# Fitting a minibinder to DNA polymerase III subunit chi

The surface this binder covers is a short helix and the loops that follow it, with exposed aromatic side chains, acidic groups and accessible backbone. It belongs to DNA polymerase III subunit chi from Gammaproteobacteria incertae sedis. No binding was measured, and every structure and outcome here comes from a prediction model.

Target sequence: MSRVDFYILQNSVADGRYLFACKLAEKVHSLGNRIYIHTSSAADSAALDELLWTFRAGSFLPHAVSQDESMPVLIGHDSEPTDQRQVLINLAGSVPSFFSRFERVVEIIENGDAERQDGRVRFISYREHGIEPTPHNLTL

Starting binder: NEIERLEREVEEARERYAEAKRAVMEAKARGASPEEMKRLFERGRKEQRRYWRAIRRLERARQ

In silico complex, binder last:
Amino acid sequence: MSRVDFYILQNSVADGRYLFACKLAEKVHSLGNRIYIHTSSAADSAALDELLWTFRAGSFLPHAVSQDESMPVLIGHDSEPTDQRQVLINLAGSVPSFFSRFERVVEIIENGDAERQDGRVRFISYREHGIEPTPHNLTL
Amino acid sequence: NEIERLEREVEEARERYAEAKRAVMEAKARGASPEEMKRLFERGRKEQRRYWRAIRRLERARQ
């Protein structure tokens, strides 16, 4: 039942995957949704947490790493949130086992051969779960 | 009335959150020490929580 969107970056931008995730989280939050952003590690979660503070001067996007589930944007790396959230943004390298708890799953593919290869693996994984992902090409 | 009071509380909290965010961005731009950055992030998270609580109080009052 999850909708899966793949955003495929057509240009190389420093931290492009993370930067797009911040912009998307801001937009999705403005529409009334609660978001979980899944990363690969504590270090990645901390980096994203800091980027959400600095990516745009006019953003006021309440967020937390891990345990403050009162926040509309939650970042985690080892486990899934305990509360219900509408949107998962996956910044890890593999499809998280809990993705089907979310109404919408967002995948972001940076411009690059390795990133495209990894993206194809994740794309196929969603199809094996009976979901046809929707690709979107974009330039940052 | 209560809605107007809560709206003012949200605006005050937004201003404090904006100030904390500016402090983080300015310190990062000048290459502040990890210790200063940690302190500024901790302050910012407190203001962020205060802002979000104010938003939720206002939303509940409007239901």

The 63-residue binder meets the target with two helices. Swaps are always made in the binder, and each trial is compared with the baseline, the best design so far.

## Trial 1

Lys21, in the first helix, lies against target Trp53, Ala57 and Ser59 and hydrogen-bonds to the backbone of target Trp53 and Arg56. What follows from changing lysine 21 to tyrosine?

Prediction: The swap is predicted to destabilize the complex greatly. Tyrosine bonds to the backbone of target Arg56 and Gly58, but the bond to Trp53 disappears, as does binder Tyr17's bond to target Leu61. A rigid ring probably fits this loop less well than a flexible amine.

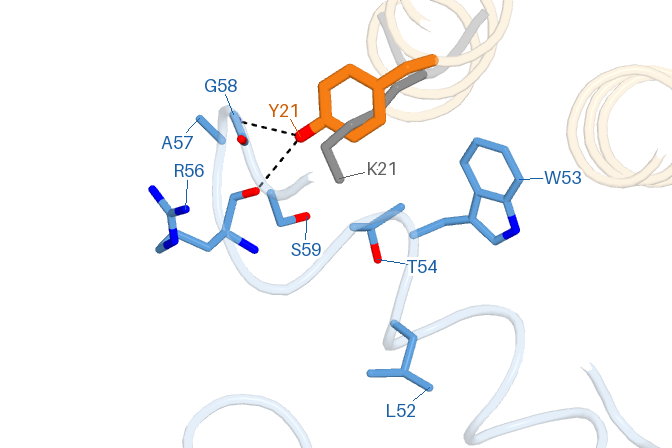
Lysine 21 to tyrosine near target Trp53, Arg56 and Gly58, with the old side chain gray, the new one orange and target residues blue. Here and below, any dashes link polar atoms that lie close in one sampled model; the discussion ignores those that don't recur across predictions.

## Trial 2

With Lys21 again bonded to the target backbone, what about lysine 21 to phenylalanine?

Prediction: This variant is predicted to bind far more weakly. The ring touches target Trp53 and Phe60 but cannot donate hydrogen bonds, suggesting that nonpolar contact is a poor substitute here.

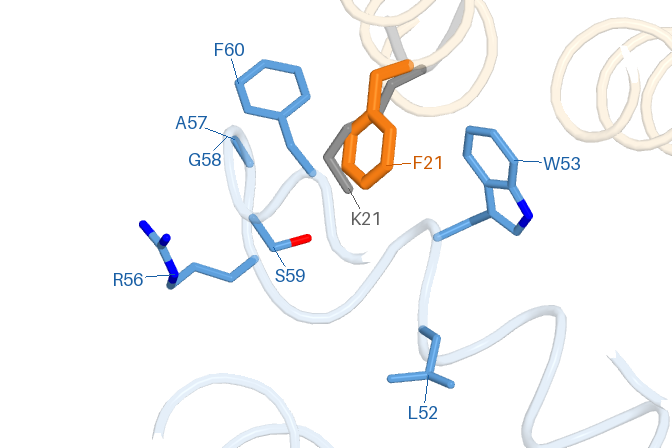
Lysine 21 to phenylalanine near target Trp53 and Phe60.

## Trial 3

Phe41, in the second helix, rests against target Glu50 and Trp53. How does phenylalanine 41 to leucine fare?

Prediction: Leucine is expected to enhance affinity, and this design becomes the baseline. Leu41 keeps the contact with target Trp53, binder Val24 joins it there, and binder Lys28 gains a salt bridge to target Glu50. The smaller side chain may let its neighbors settle closer.

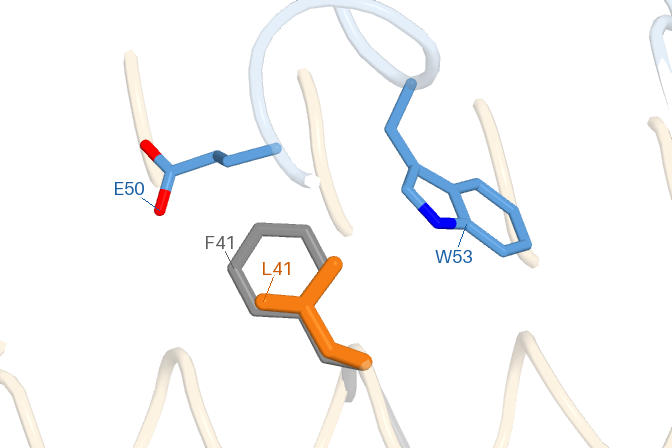
Phenylalanine 41 to leucine beside target Glu50 and Trp53.

## Trial 4

Binder Arg14 touches target Phe60, Met25 meets target Thr54 and Ala57, and binder Arg56 grazes target Ser70. What comes of combining arginine 14 to phenylalanine, methionine 25 to tyrosine and arginine 56 to leucine?

Prediction: Together they are predicted to stabilize the complex, and all three join Leu41 in the baseline. Phe14 meets target Phe60, Tyr25 extends its contact to target Arg56, and Leu56 stays peripheral. Binder Lys21 also gains a bond to the side chain of target Ser59. Fuller coverage of the loop may help, though no single swap can be credited.

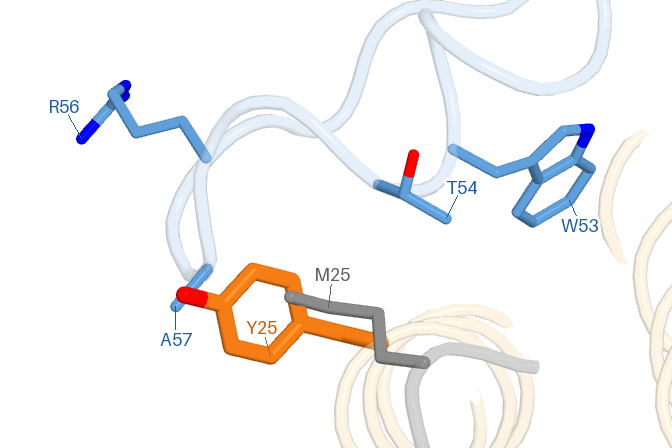
Methionine 25 to tyrosine beside target Thr54, Arg56 and Ala57.

## Trial 5

Lys21 bonds into the target loop, Tyr25 covers target Thr54, Arg56 and Ala57, and Trp52 sits against target His29, Pro62, Met71 and Pro72. What is the effect of lysine 21 to arginine, tyrosine 25 to methionine and tryptophan 52 to histidine?

Prediction: A large reduction in affinity is expected. Arg21 still bonds to the loop but misses the backbone of target Trp53, Met25 loses target Arg56, and His52 reaches only target Ser70 and Met71. Shrinking the large ring may be costly, but the effects cannot be separated.

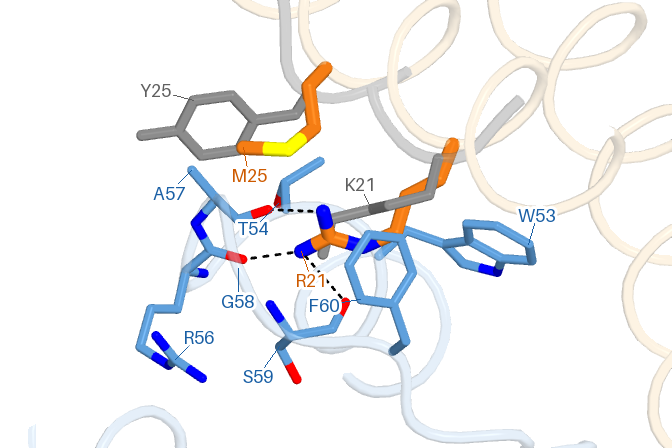
Lysine 21 to arginine and tyrosine 25 to methionine along target Trp53 to Phe60.

## Trial 6

Leu56, in the second helix, only brushes target Ser70. Does leucine 56 to valine matter?

Prediction: Predicted affinity is essentially unchanged, so the baseline stands. Valine makes no lasting target contact, which suggests that leucine's light touch contributes little.

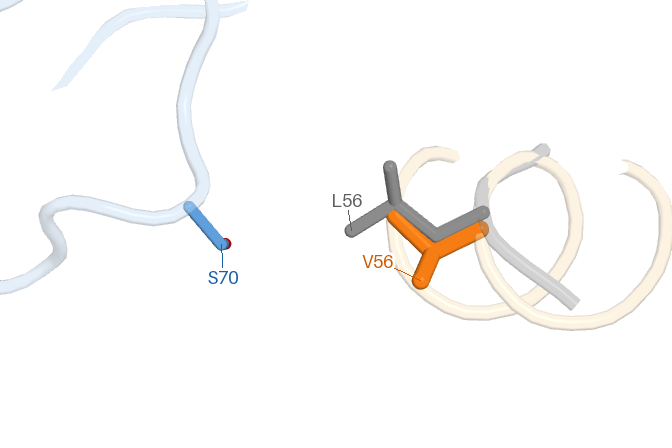
Leucine 56 to valine near target Ser70.

## Trial 7

Phe14 touches target Phe60, Leu41 meets target Glu50 and Trp53, and Arg49 lies against target Met71. How do phenylalanine 14 to tyrosine, leucine 41 to tyrosine and arginine 49 to asparagine perform together?

Prediction: The variant is predicted to bind more weakly. Both tyrosines keep their predecessors' partners, but Asn49 hardly reaches target Met71, and binder Lys28 loses its salt bridge. That bridge was also absent with Phe41, so a ring at this position may obstruct it.

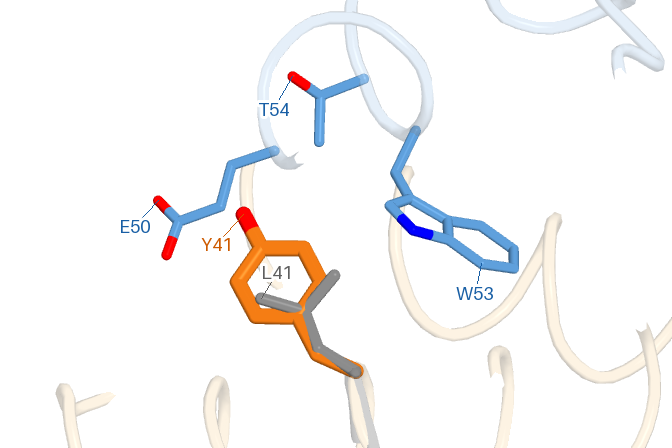
Leucine 41 to tyrosine beside target Glu50, Trp53 and Thr54.

## Trial 8

Arg45 forms a salt bridge with target Asp49, Gln48 hydrogen-bonds to target His63, and Arg49 touches target Met71. What happens with arginine 45 to aspartate, glutamine 48 to tyrosine and arginine 49 to glycine?

Prediction: These swaps are predicted to destabilize the complex severely, and the binder cannot be placed reliably. New contacts are therefore unknown. Plausible causes include repulsion from target Asp49, crowding by tyrosine and a helix loosened by glycine.

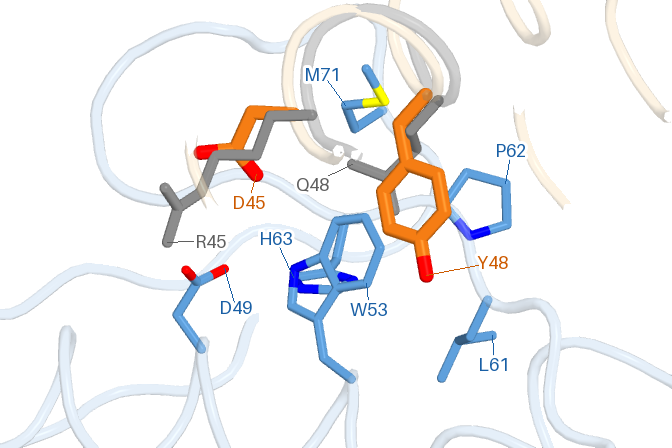
Glutamine 48 to tyrosine and arginine 45 to aspartate near target Asp49, Trp53 and His63.

## Trial 9

Tyr17 touches target Trp53 and Phe60 and bonds to the backbone of target Leu61, while Lys21 engages the loop and Arg49 meets target Met71. What results from tyrosine 17 to valine, lysine 21 to glutamine and arginine 49 to lysine?

Prediction: The combination is expected to reduce affinity. Gln21 still bonds to the loop, but Val17 has no bond to target Leu61, and Lys49 only skims target Asp68 and Met71. Binder Phe14 and Ala18 lose target Phe60, hinting that the first helix sits less snugly.

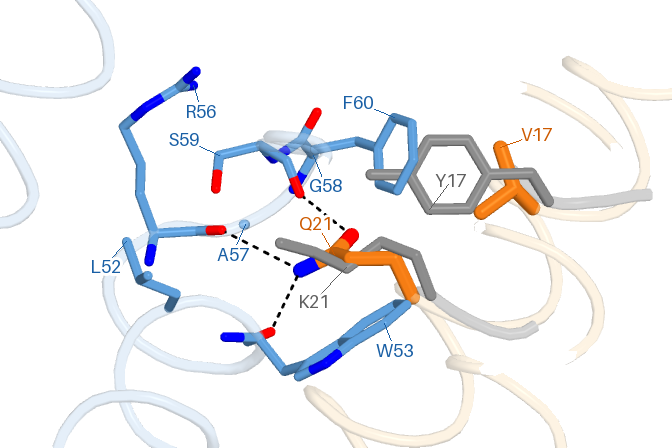
Lysine 21 to glutamine and tyrosine 17 to valine near target Trp53, Ser59 and Phe60.

## Trial 10

Lys28 pairs with target Glu50 and touches Thr54, Arg49 meets target Met71, and Leu56 grazes target Ser70. What do lysine 28 to leucine, arginine 49 to asparagine and leucine 56 to tyrosine do?

Prediction: Weaker binding is predicted. Leu28 keeps target Thr54 but cannot form a salt bridge, Asn49 makes only glancing contact, and Tyr56 finds no steady partner. The lost charge pair is a likely contributor, though it is not tested alone.

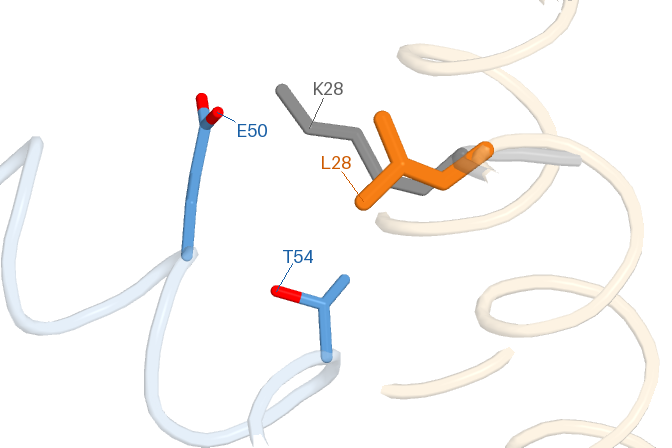
Lysine 28 to leucine beside target Glu50 and Thr54.

## Trial 11

Arg45 pairs with target Asp49. What changes with arginine 45 to lysine?

Prediction: The complex is predicted to be about as stable, and arginine stays. Lysine preserves the salt bridge and also touches target Trp53, so either positive side chain seems to serve.

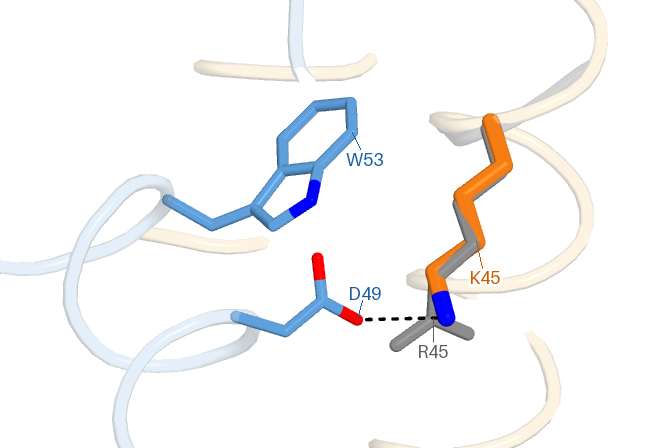
Arginine 45 to lysine beside target Asp49 and Trp53.

## Trial 12

Gly44, in the second helix, scarcely touches target Trp53, Arg49 meets target Met71, and Leu56 brushes target Ser70. How does the binder take glycine 44 to asparagine, arginine 49 to tyrosine and leucine 56 to methionine?

Prediction: It is predicted to bind much more weakly. Asn44 presses against target Trp53, Tyr49 keeps target Met71, and Met56 has no steady contact. Binder Tyr17 trades its packing against target Trp53 and its bond to Leu61 for other hydrogen bonds. Asparagine may be crowding the tryptophan, although the other swaps could contribute.

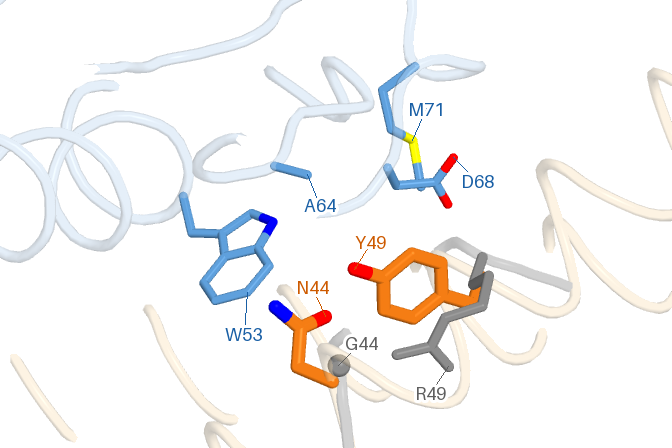
Arginine 49 to tyrosine and glycine 44 to asparagine near target Trp53 and Met71.

## Trial 13

Gly44 lies just within reach of target Trp53. What about glycine 44 to alanine alone?

Prediction: No appreciable change in affinity is expected, and glycine is retained. Alanine contacts target Trp53 while binder Val24 loses it, so a methyl group appears to fit without net gain.

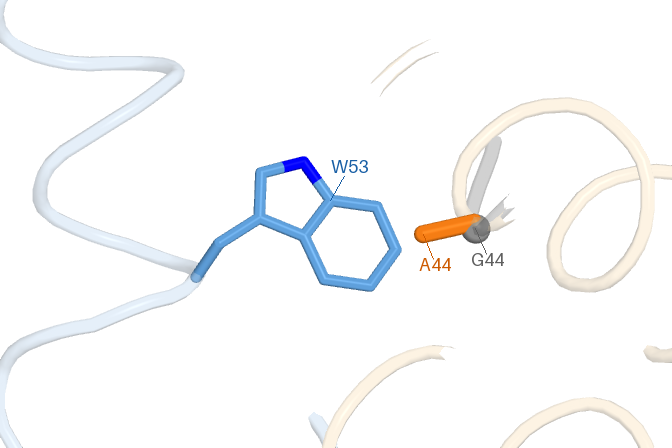
Glycine 44 to alanine beside target Trp53.

## Trial 14

Gln48 lies against target Trp53 and Pro62 and bonds to the backbone and side chain of target His63. What is the effect of glutamine 48 to glutamate?

Prediction: The variant is predicted to bind about as tightly, leaving the baseline in place. Glutamate keeps the same contacts, probably because it has a similar shape and can also accept hydrogen bonds.

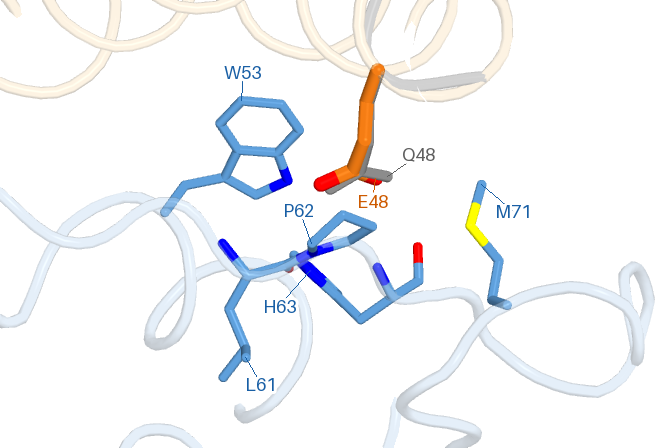
Glutamine 48 to glutamate near target Trp53, Pro62 and His63.

## Trial 15

Lys21, Leu41 and Gly44 all border target Trp53, with Lys21 also bonding to the loop. What follows from lysine 21 to arginine, leucine 41 to alanine and glycine 44 to tryptophan?

Prediction: Affinity is expected to fall sharply, and no dependable binding arrangement emerges. There are no contacts to interpret, but tryptophan may be too large for the space glycine leaves, and the other swaps could disturb the same site.

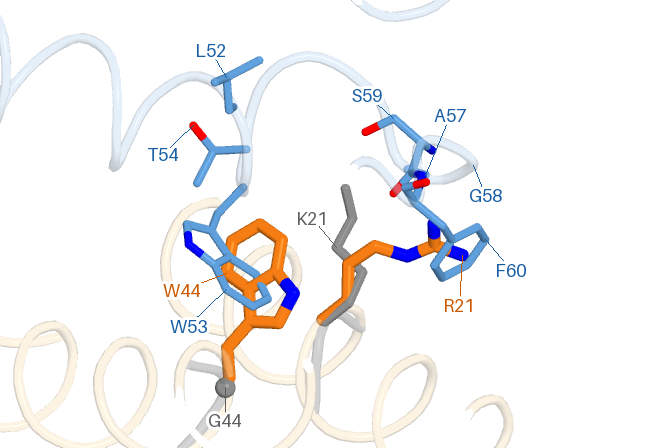
Lysine 21 to arginine and glycine 44 to tryptophan near target Trp53 and Phe60, with the variant laid onto the earlier design's pose.

## Trial 16

Val24 touches target Trp53, Gln48 bonds to target His63, and Leu56 grazes target Ser70. How do valine 24 to isoleucine, glutamine 48 to methionine and leucine 56 to glutamine fare?

Prediction: Predicted stability hardly moves, and none is kept. Ile24 and Gln56 keep their predecessors' contacts, while Met48 lies against target Trp53, Pro62 and His63 without hydrogen bonding. Packing may be able to replace glutamine's bonds.

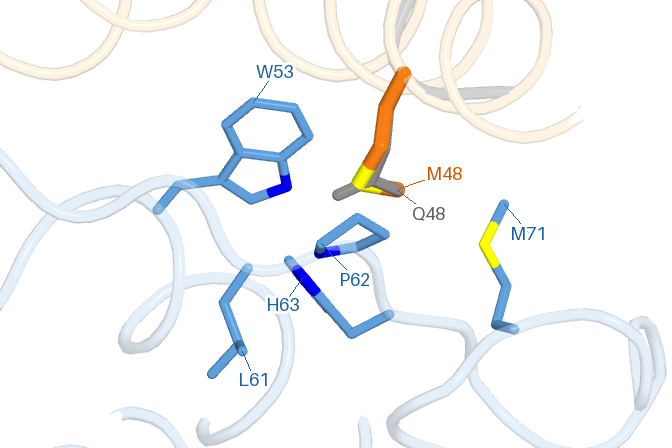
Glutamine 48 to methionine near target Trp53, Pro62 and His63.

## Trial 17

Tyr17 contacts target Trp53 and Phe60 and bonds to the backbone of target Leu61. What does tyrosine 17 to leucine do?

Prediction: Affinity is expected to stay about level, so tyrosine remains. Leucine loses the hydrogen bond but still touches both target rings, suggesting that nonpolar contact is this position's main job.

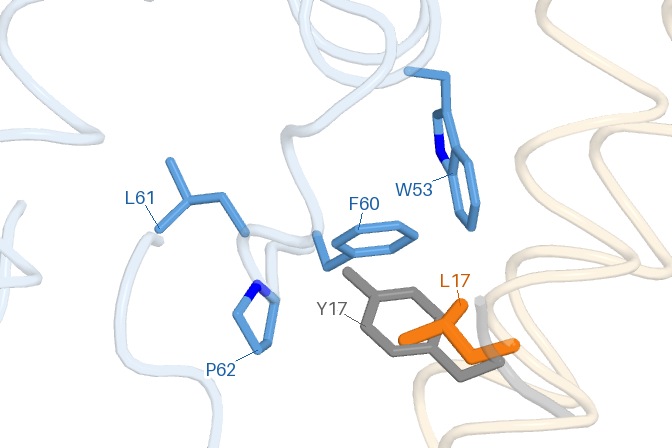
Tyrosine 17 to leucine near target Trp53, Phe60 and Leu61.

## Trial 18

Val24 touches target Trp53, Gln48 bonds to target His63, and Tyr51 rests against target Pro62. What comes of valine 24 to alanine, glutamine 48 to leucine and tyrosine 51 to phenylalanine?

Prediction: The variant is predicted to bind much as the baseline does and is not adopted. Ala24 just brushes target Thr54, Phe51 has no steady contact, and Leu48 meets target Trp53, Pro62 and Met71. The lost contacts may be minor, or leucine may offset them.

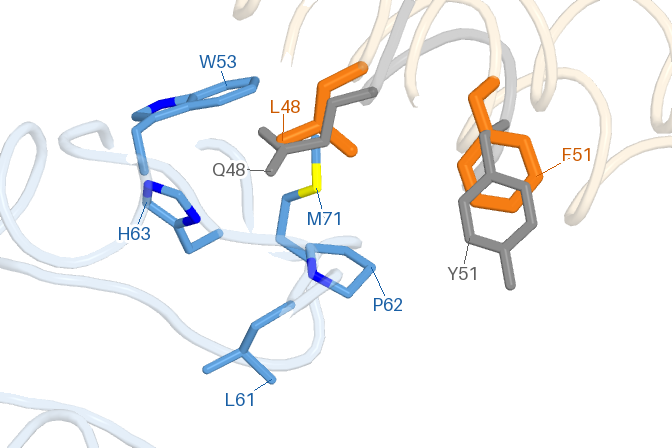
Glutamine 48 to leucine and tyrosine 51 to phenylalanine near target Trp53, Pro62 and Met71.

## What this target wants

The best design comes from trial 4 and carries Phe14, Tyr25, Leu41 and Leu56. It is predicted to bind far more tightly than the starting binder, with a confidently modelled interface.

Final binder: NEIERLEREVEEAFERYAEAKRAVYEAKARGASPEEMKRLLERGRKEQRRYWRAILRLERARQ

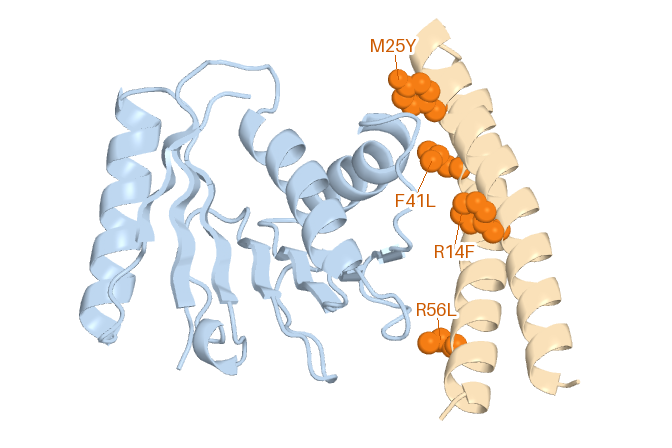
The final complex, with the target pale blue, the binder pale orange and side chains that differ from the start as orange spheres.

The predictions favor nonpolar cover for target Trp53 and Phe60: tyrosine or leucine at binder position 17, leucine over phenylalanine at 41, and glycine or alanine at 44. Phe14 and Tyr25 extend that cover along the loop, though their benefit is seen only in a combined swap. At the center, they favor Lys21, whose slender chain delivers an amine to the target backbone.

Around this core, they favor positive side chains at binder positions 28 and 45, facing target Glu50 and Asp49. Binder Trp52 and Arg49, both beside target Met71, are worth keeping, although neither is swapped alone. Position 48 accepts glutamine, glutamate or, in combinations, methionine or leucine, and position 56 appears permissive.

The predictions argue most clearly against aromatic rings at binder position 21. On evidence from combined swaps, they also discourage anything larger than alanine at 44, a smaller ring at 52, and removing the positive charges that face the target's acidic helix.